The target is a putative L-ribulose-5-phosphate 4-epimerase from Bacillota.

Target sequence: MDTKKTLCRIGTQMKEAGLVTACDGNISFRRSDGAIVITPSGVPKGELKPKHLLVVDLDGHVLEGTGKASSESSLHLEIYRKREDIKAIIHAHPITATALTVAGIPFRPDIVTEGALVLGPVPTVPYAPPGSEALALACAEAAEGADVFLMERHGAATVGQNLTQAFYRLETLETVAKMYRDSLIFAAAKDSQNNNPAAKAQPLSWYLKK

Starting minibinder sequence: SSSSGDDDAEKDKKELILLKHEYRKLEVHKKQIEDFIEEMEAAGNEYLANDAKAFLKAIKKQMKITMAKIKEYESR

Structure prediction before any mutation:
């Protein structure tokens, strides 16, 4: 009960932070009995209630609930099979982190303090169609050596020993991606300023000559 | 039989799993830094290559420490 409420609260926080749009994204946790509680298809993450959640086994059979599991549920299940130590998975569409994969810019979170400490290595899974077995297997492979990874031209996934840890990794991922984006912009502006004649303009000093 | 003994064994098993995962993360990070060093050396950027070599050395040291902890837990 309270873990289902935590999932719903995180869904609201994800929507409020702009980490998901419309009905995209999916959140799951693994119960002590091994069953997976996962978000359904077609419900916005900001509108989740405990009654919307499905309970599935690792083979994808619905044990509880009447909706349809997310089309990306296989991604969660394959990761859980590889990582017996994790209890939570979040898939989201963080804008800045995803944009780096669209631009083909390798993400370097380890040059920012919180990136190095919180995220660890952040590999990028090559593009595969959403909901495909290929994507699920590639994500599971990435999860063997990472707790945070990007999905080329798609989004990101984070894992954790609980929902809060997975969510903090997601928040940190997008925050560090914004810092990285801005560092690239400022570096480019610095180079342009050095070659821009206006950047060599004299300070306004007319008031001092008197 | 003691429930305290079972709890300690379960904690050791969970810690070993976490240590093995930490080691796998270090392996992925090591590979990324090695690739970066190669790229920087090919581009003639000795500054960035040398800085990354120092970081690579720290990763390798942490891998050795983590592996020693793994072996210690596996012997229990």

Every structure and every effect on binding described here comes from computation, not from an experiment.

The A58->H variant is predicted to gain affinity over the starting design. On the binder's second helix, A58 has no steady contact with the target, while the longer histidine just grazes target L208 and K210. Elsewhere, binder F36 comes to rest against target R108, and binder D51 forms a salt bridge with the same arginine. These indirect gains may matter more than the histidine's own light touch. This variant becomes the template, the best design so far, on which further swaps are made and judged.

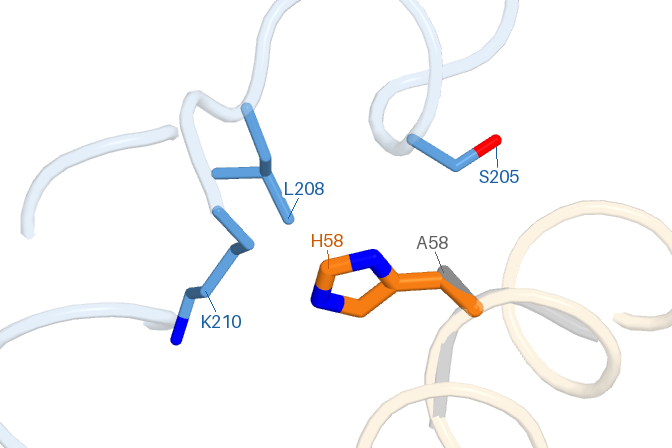
A58->H near target S205, L208 and K210, with the old binder laid onto the new pose, the old side chain in gray, the new one in orange and target residues in blue. These views use one predicted model apiece and draw its polar contacts as dashes; the discussion ignores those that don't recur across predictions.

The predicted effect of V28->T on binding, judged against the template, is a reduction. V28, on the binder's first helix, lies against target P121 and G145. Threonine is similar in shape but carries a hydroxyl, and it hydrogen bonds to the G145 backbone while touching target P121 and P123. However, the pose shifts and binder D51 loses its salt bridge to target R108, which may outweigh the new bond. The template keeps its valine.

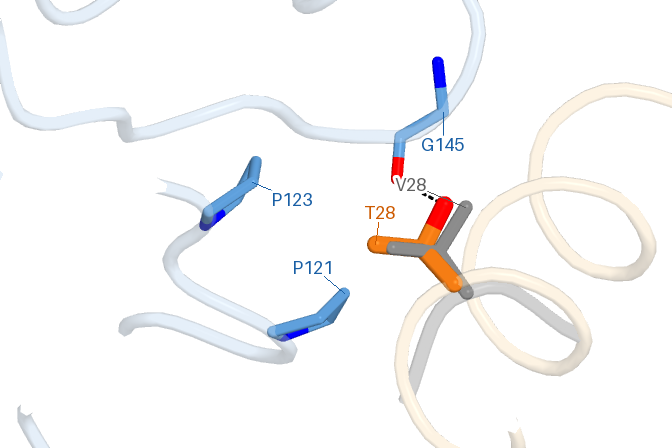
V28->T beside target P121, P123 and G145.

For binding to the target, H21->Q/K25->I is computed to be strongly detrimental. In the template's first helix, H21 hydrogen bonds to target R83 and D147, while K25 pairs its charge with D147 and lies along target P121 and A146. The variant cannot be placed reliably on the target, so its contacts are unknown. Disruption of the polar network around D147 is a plausible cause, though the cost cannot be divided between the swaps.

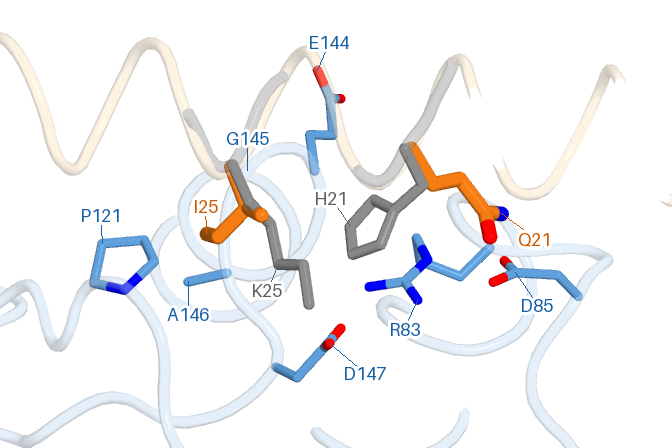
H21->Q/K25->I laid onto the earlier design's pose, near target R83, P121, G145 and D147.

The short version for Q32->M: likely better binding. Q32, on the binder's first helix, hydrogen bonds to the backbone of target V122. Methionine gives up that bond and settles against target V122 and P123, and binder H29 gains contact with target G120. A flexible, nonpolar side chain seems to suit this valine and proline surface better than an amide does. M32 joins H58 in the template.

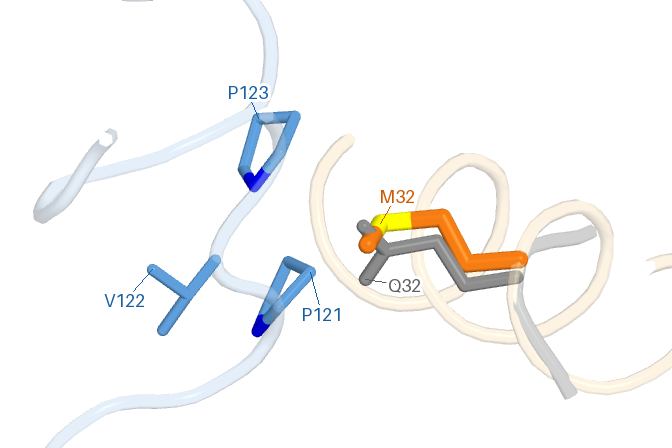
Q32->M beside target P121, V122 and P123.

The H29->A variant is expected to lose affinity for the target. From the binder's first helix, H29 hydrogen bonds to target D110 and fits against D110, G120 and P121. Alanine retains only a faint contact with P121. Trimming a side chain to a methyl group shows what the rest of it contributes, and here the ring appears to supply both a polar partner and useful packing.

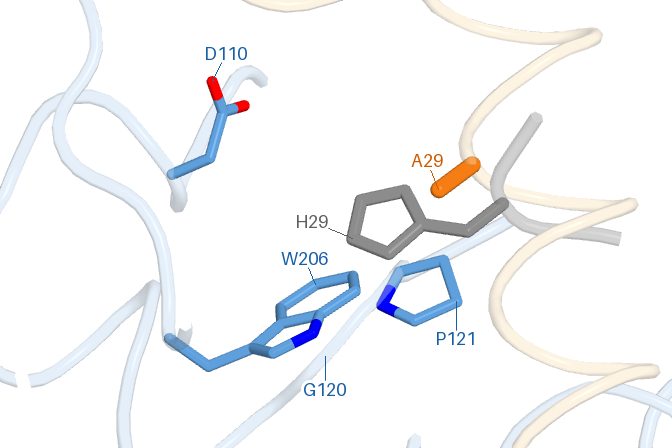
H29->A with target D110, G120, P121 and W206.

Judged against the template, the modelled effect of K25->R/V28->N on binding is a large reduction. These swaps replace the binder lysine that pairs with target D147 and the valine that covers target P121 and G145, and no dependable pose emerges. Arginine preserves the charge but has a broader tip, while asparagine puts a polar amide where a nonpolar group sat. Either change, or both, could spoil the fit.

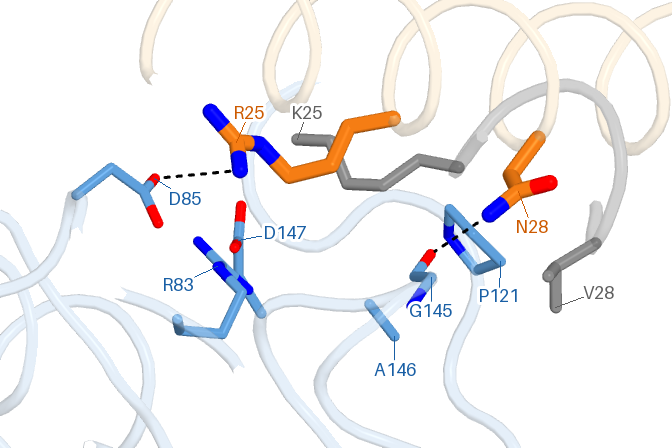
K25->R/V28->N near target P121, G145, A146 and D147.

For predicted binding, D51->L/A52->T is highly detrimental. On the binder's second helix, D51 forms the salt bridge with target R108, and A52 brushes the same residue. Leucine contacts target Q202 instead, and threonine finds no lasting partner. The binder's first helix also suffers, as H29, I33 and F36 lose touch with target G120, R108 and P106, respectively. The damage thus seems to spread well beyond the swapped pair.

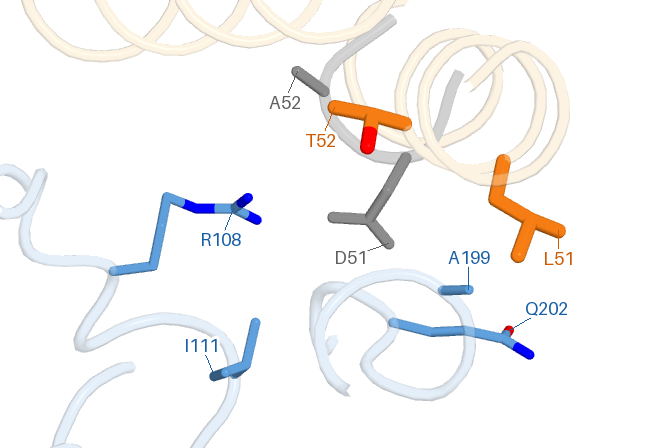
D51->L/A52->T with target R108, I111, A199 and Q202.

In short, A52->W likely means much worse binding. Where the binder's alanine only skims target R108, tryptophan reaches target I111, and binder V28 picks up target P123. Meanwhile, binder K25 no longer packs against target D147, and binder H29 parts from target G120. Binder E22 also moves away from the like charge of D147, but that relief is evidently not enough. The bulky ring may be nudging the first helix out of its preferred seat.

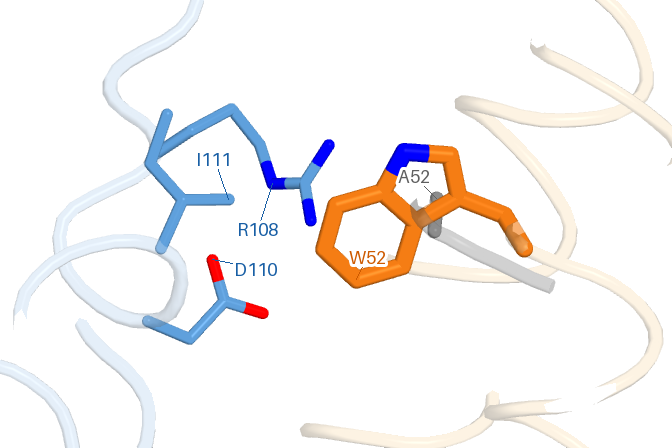
A52->W beside target R108, D110 and I111.

The V28->H/F36->Y variant is predicted to lose a great deal of affinity. In the template's first helix, V28 meets target P121 and G145, and F36 meets target P106 and R108. Both replacements are larger and more polar, so crowding or a poorly satisfied polar group could be responsible. With no trustworthy pose and neither swap tried alone, the cause remains open.

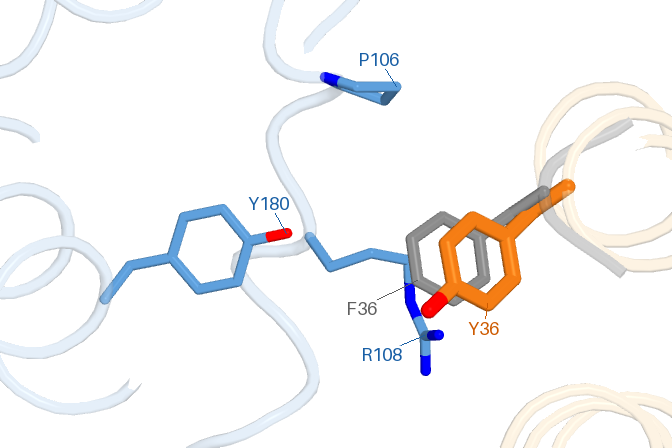
The F36->Y swap with target P106, R108 and Y180.

The computed effect of K25->L on binding, relative to the template, is a reduction. Leucine keeps the lysine's contacts with target P121 and A146 and adds G145, but it cannot form the salt bridge with target D147. Binder H21 also loses its contact with G145. Although the swap removes a positive charge from the vicinity of target R169, the pairing with D147 appears to be worth more than that repulsion costs.

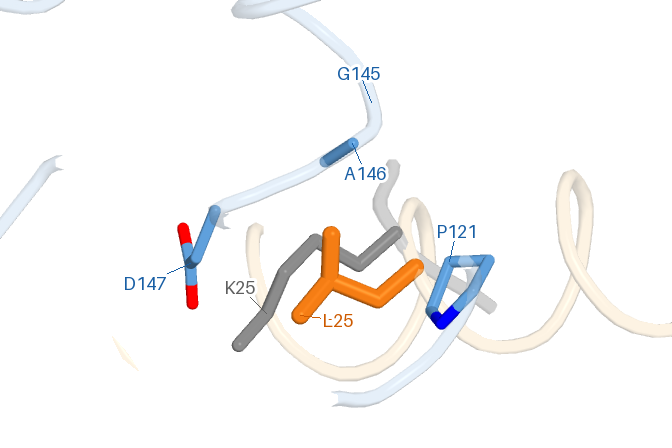
K25->L beside target P121, G145, A146 and D147.

For binding to the target, G5->S is predicted to be neutral. This position lies near the binder's N-terminus, at the start of the first helix, and neither glycine nor serine makes a persistent contact with the target. A small change away from the interface has little to act on, and the template keeps G5.

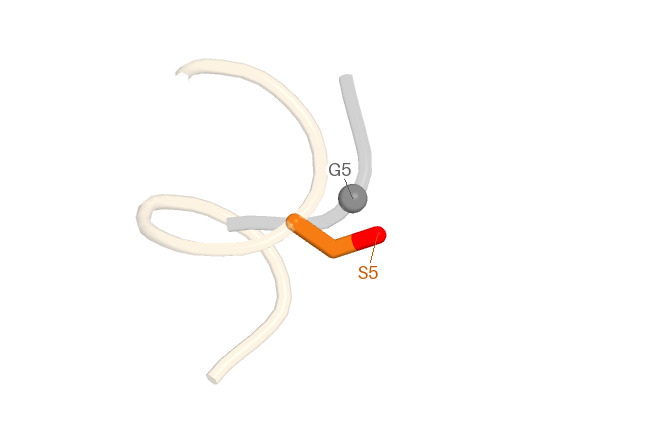
G5->S, with no target residue close enough to be drawn.

The short version for D51->T: likely worse binding. Threonine has no charge to offer target R108 and makes no steady contact in place of the salt bridge. Binder F36 also slips off target P106. Because binder A52 is unchanged this time, the result suggests that losing the aspartate is costly in itself.

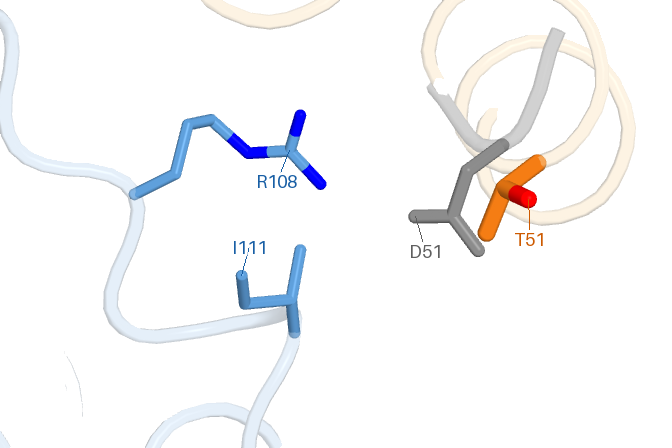
D51->T near target R108 and I111.

The F55->N variant is expected to lose much of the template's affinity. F55 projects from the binder's second helix and leans on target D110. With the smaller, polar asparagine, the binder has no convincing placement on the target. The broad phenyl ring may be needed to fill this part of the interface, even though the residue it touches is charged.

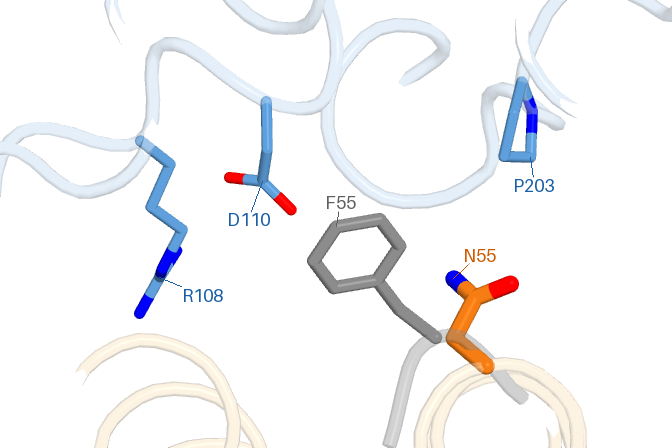
F55->N with target R108, D110 and P203.

Against the template, the predicted effect of D51->S is weaker binding. Like threonine, serine gives up the salt bridge to target R108 and finds no stable partner of its own. Here, binder H29 also loses its hydrogen bond to target D110. Together the two variants suggest that polarity alone is insufficient at binder position 51, and that the negative charge is what counts.

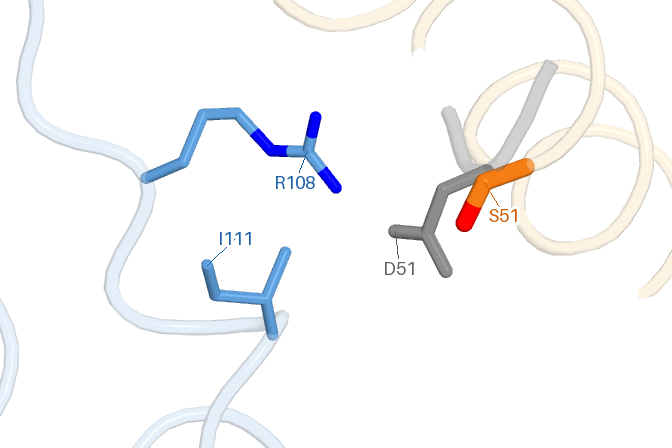
D51->S near target R108 and I111.

For modelled binding, M32->V is severely detrimental. The binder's methionine spans target V122 and P123, whereas valine reaches only P123. Along the same helix, binder H21, K25 and H29 lose their packing against target G145, A146 and D110, respectively. Being nonpolar is apparently not enough at this position: a short, branched side chain lacks methionine's reach and is also less comfortable in a helix.

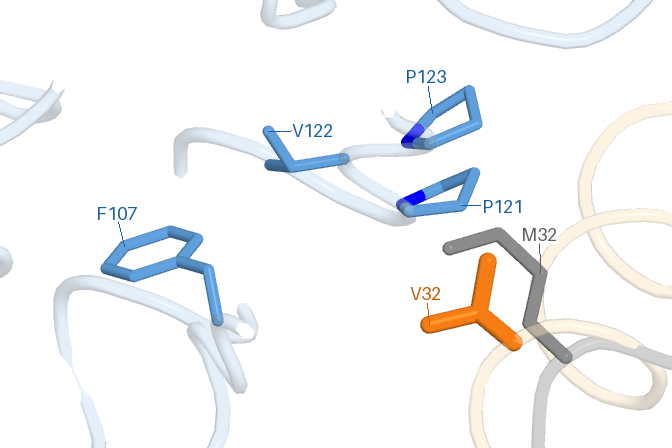
M32->V with target F107, P121, V122 and P123.

In brief, F55->R likely gives far worse binding. Since binder F55 rests on target D110, an arginine could in principle form a salt bridge there, but the variant yields no reliable pose in which to look for one. Both asparagine and arginine fare badly at this position, which points to the ring's shape or nonpolar character as the valuable feature.

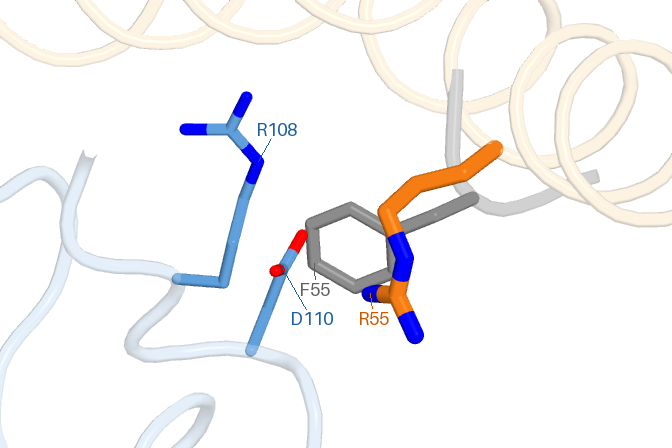
F55->R beside target R108 and D110.

The V28->T/I33->L variant is predicted to gain affinity for the target. On the binder's first helix, T28 keeps valine's contact with target P121 and hydrogen bonds to the backbone of target G145, while L33 lies against target R108 just as isoleucine does. V28->T alone is unfavorable on the earlier template, which lacks M32, so its value may depend on its neighbors, or leucine may more than offset its cost. I33->L is not tried alone, and the contacts do not settle the question. Both swaps enter the template.

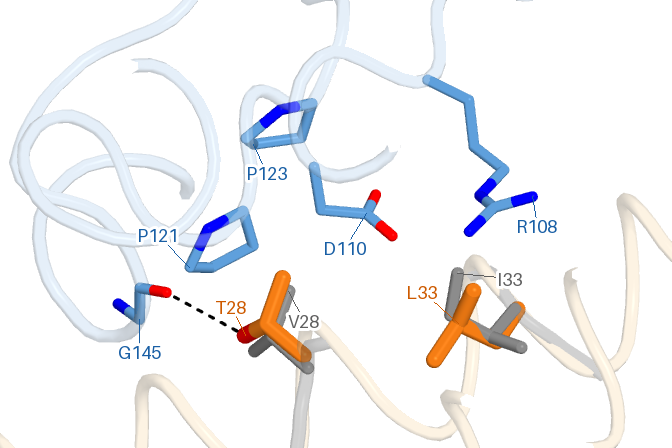
V28->T/I33->L with target R108, D110, P121, P123 and G145.

The best design overall carries V28->T/Q32->M/I33->L/A58->H. It is predicted to bind far better than the starting design, and its interface is modelled with confidence.

Final sequence: SSSSGDDDAEKDKKELILLKHEYRKLETHKKMLEDFIEEMEAAGNEYLANDAKAFLKHIKKQMKITMAKIKEYESR

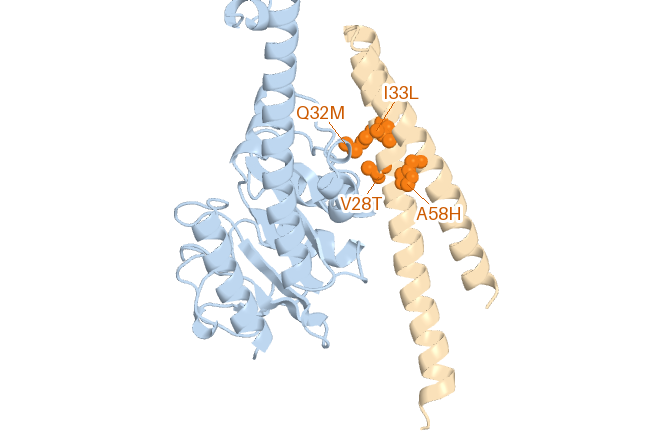
The whole final complex, with the target in pale blue, the binder in pale orange and the side chains that differ from the start as orange spheres.

The predictions favor a binder whose first helix matches a target surface that changes character along its length. At the polar end, binder I17 and L18 rest on target D85, binder R24 hydrogen bonds to the backbone of target E144, and binder H21 links target R83 and D147. Lysine is preferred at binder position 25, where it pairs with D147. In the middle, target P121, V122 and P123 call for close packing, with a long, flexible, nonpolar methionine at binder position 32 and a compact residue at 28. Threonine is favored there only in the design that also has M32 and L33. Histidine at binder position 29 connects this patch to target D110.

Around target R108, the predictions favor a negative charge at binder position 51, nonpolar packing from L33 and F36, and a small alanine at 52. The binder's second helix also does best with phenylalanine at 55, against target D110, and with histidine rather than alanine at 58, although that benefit may be indirect. The swaps to avoid in the binder are those that remove the charge at 25 or 51, shorten the side chain at 29 or 32, add bulk at 52, or replace the ring at 55 with a polar or charged group. A new local contact is a poor guide by itself, because several variants gain one while losing others across the interface and are predicted to bind less well.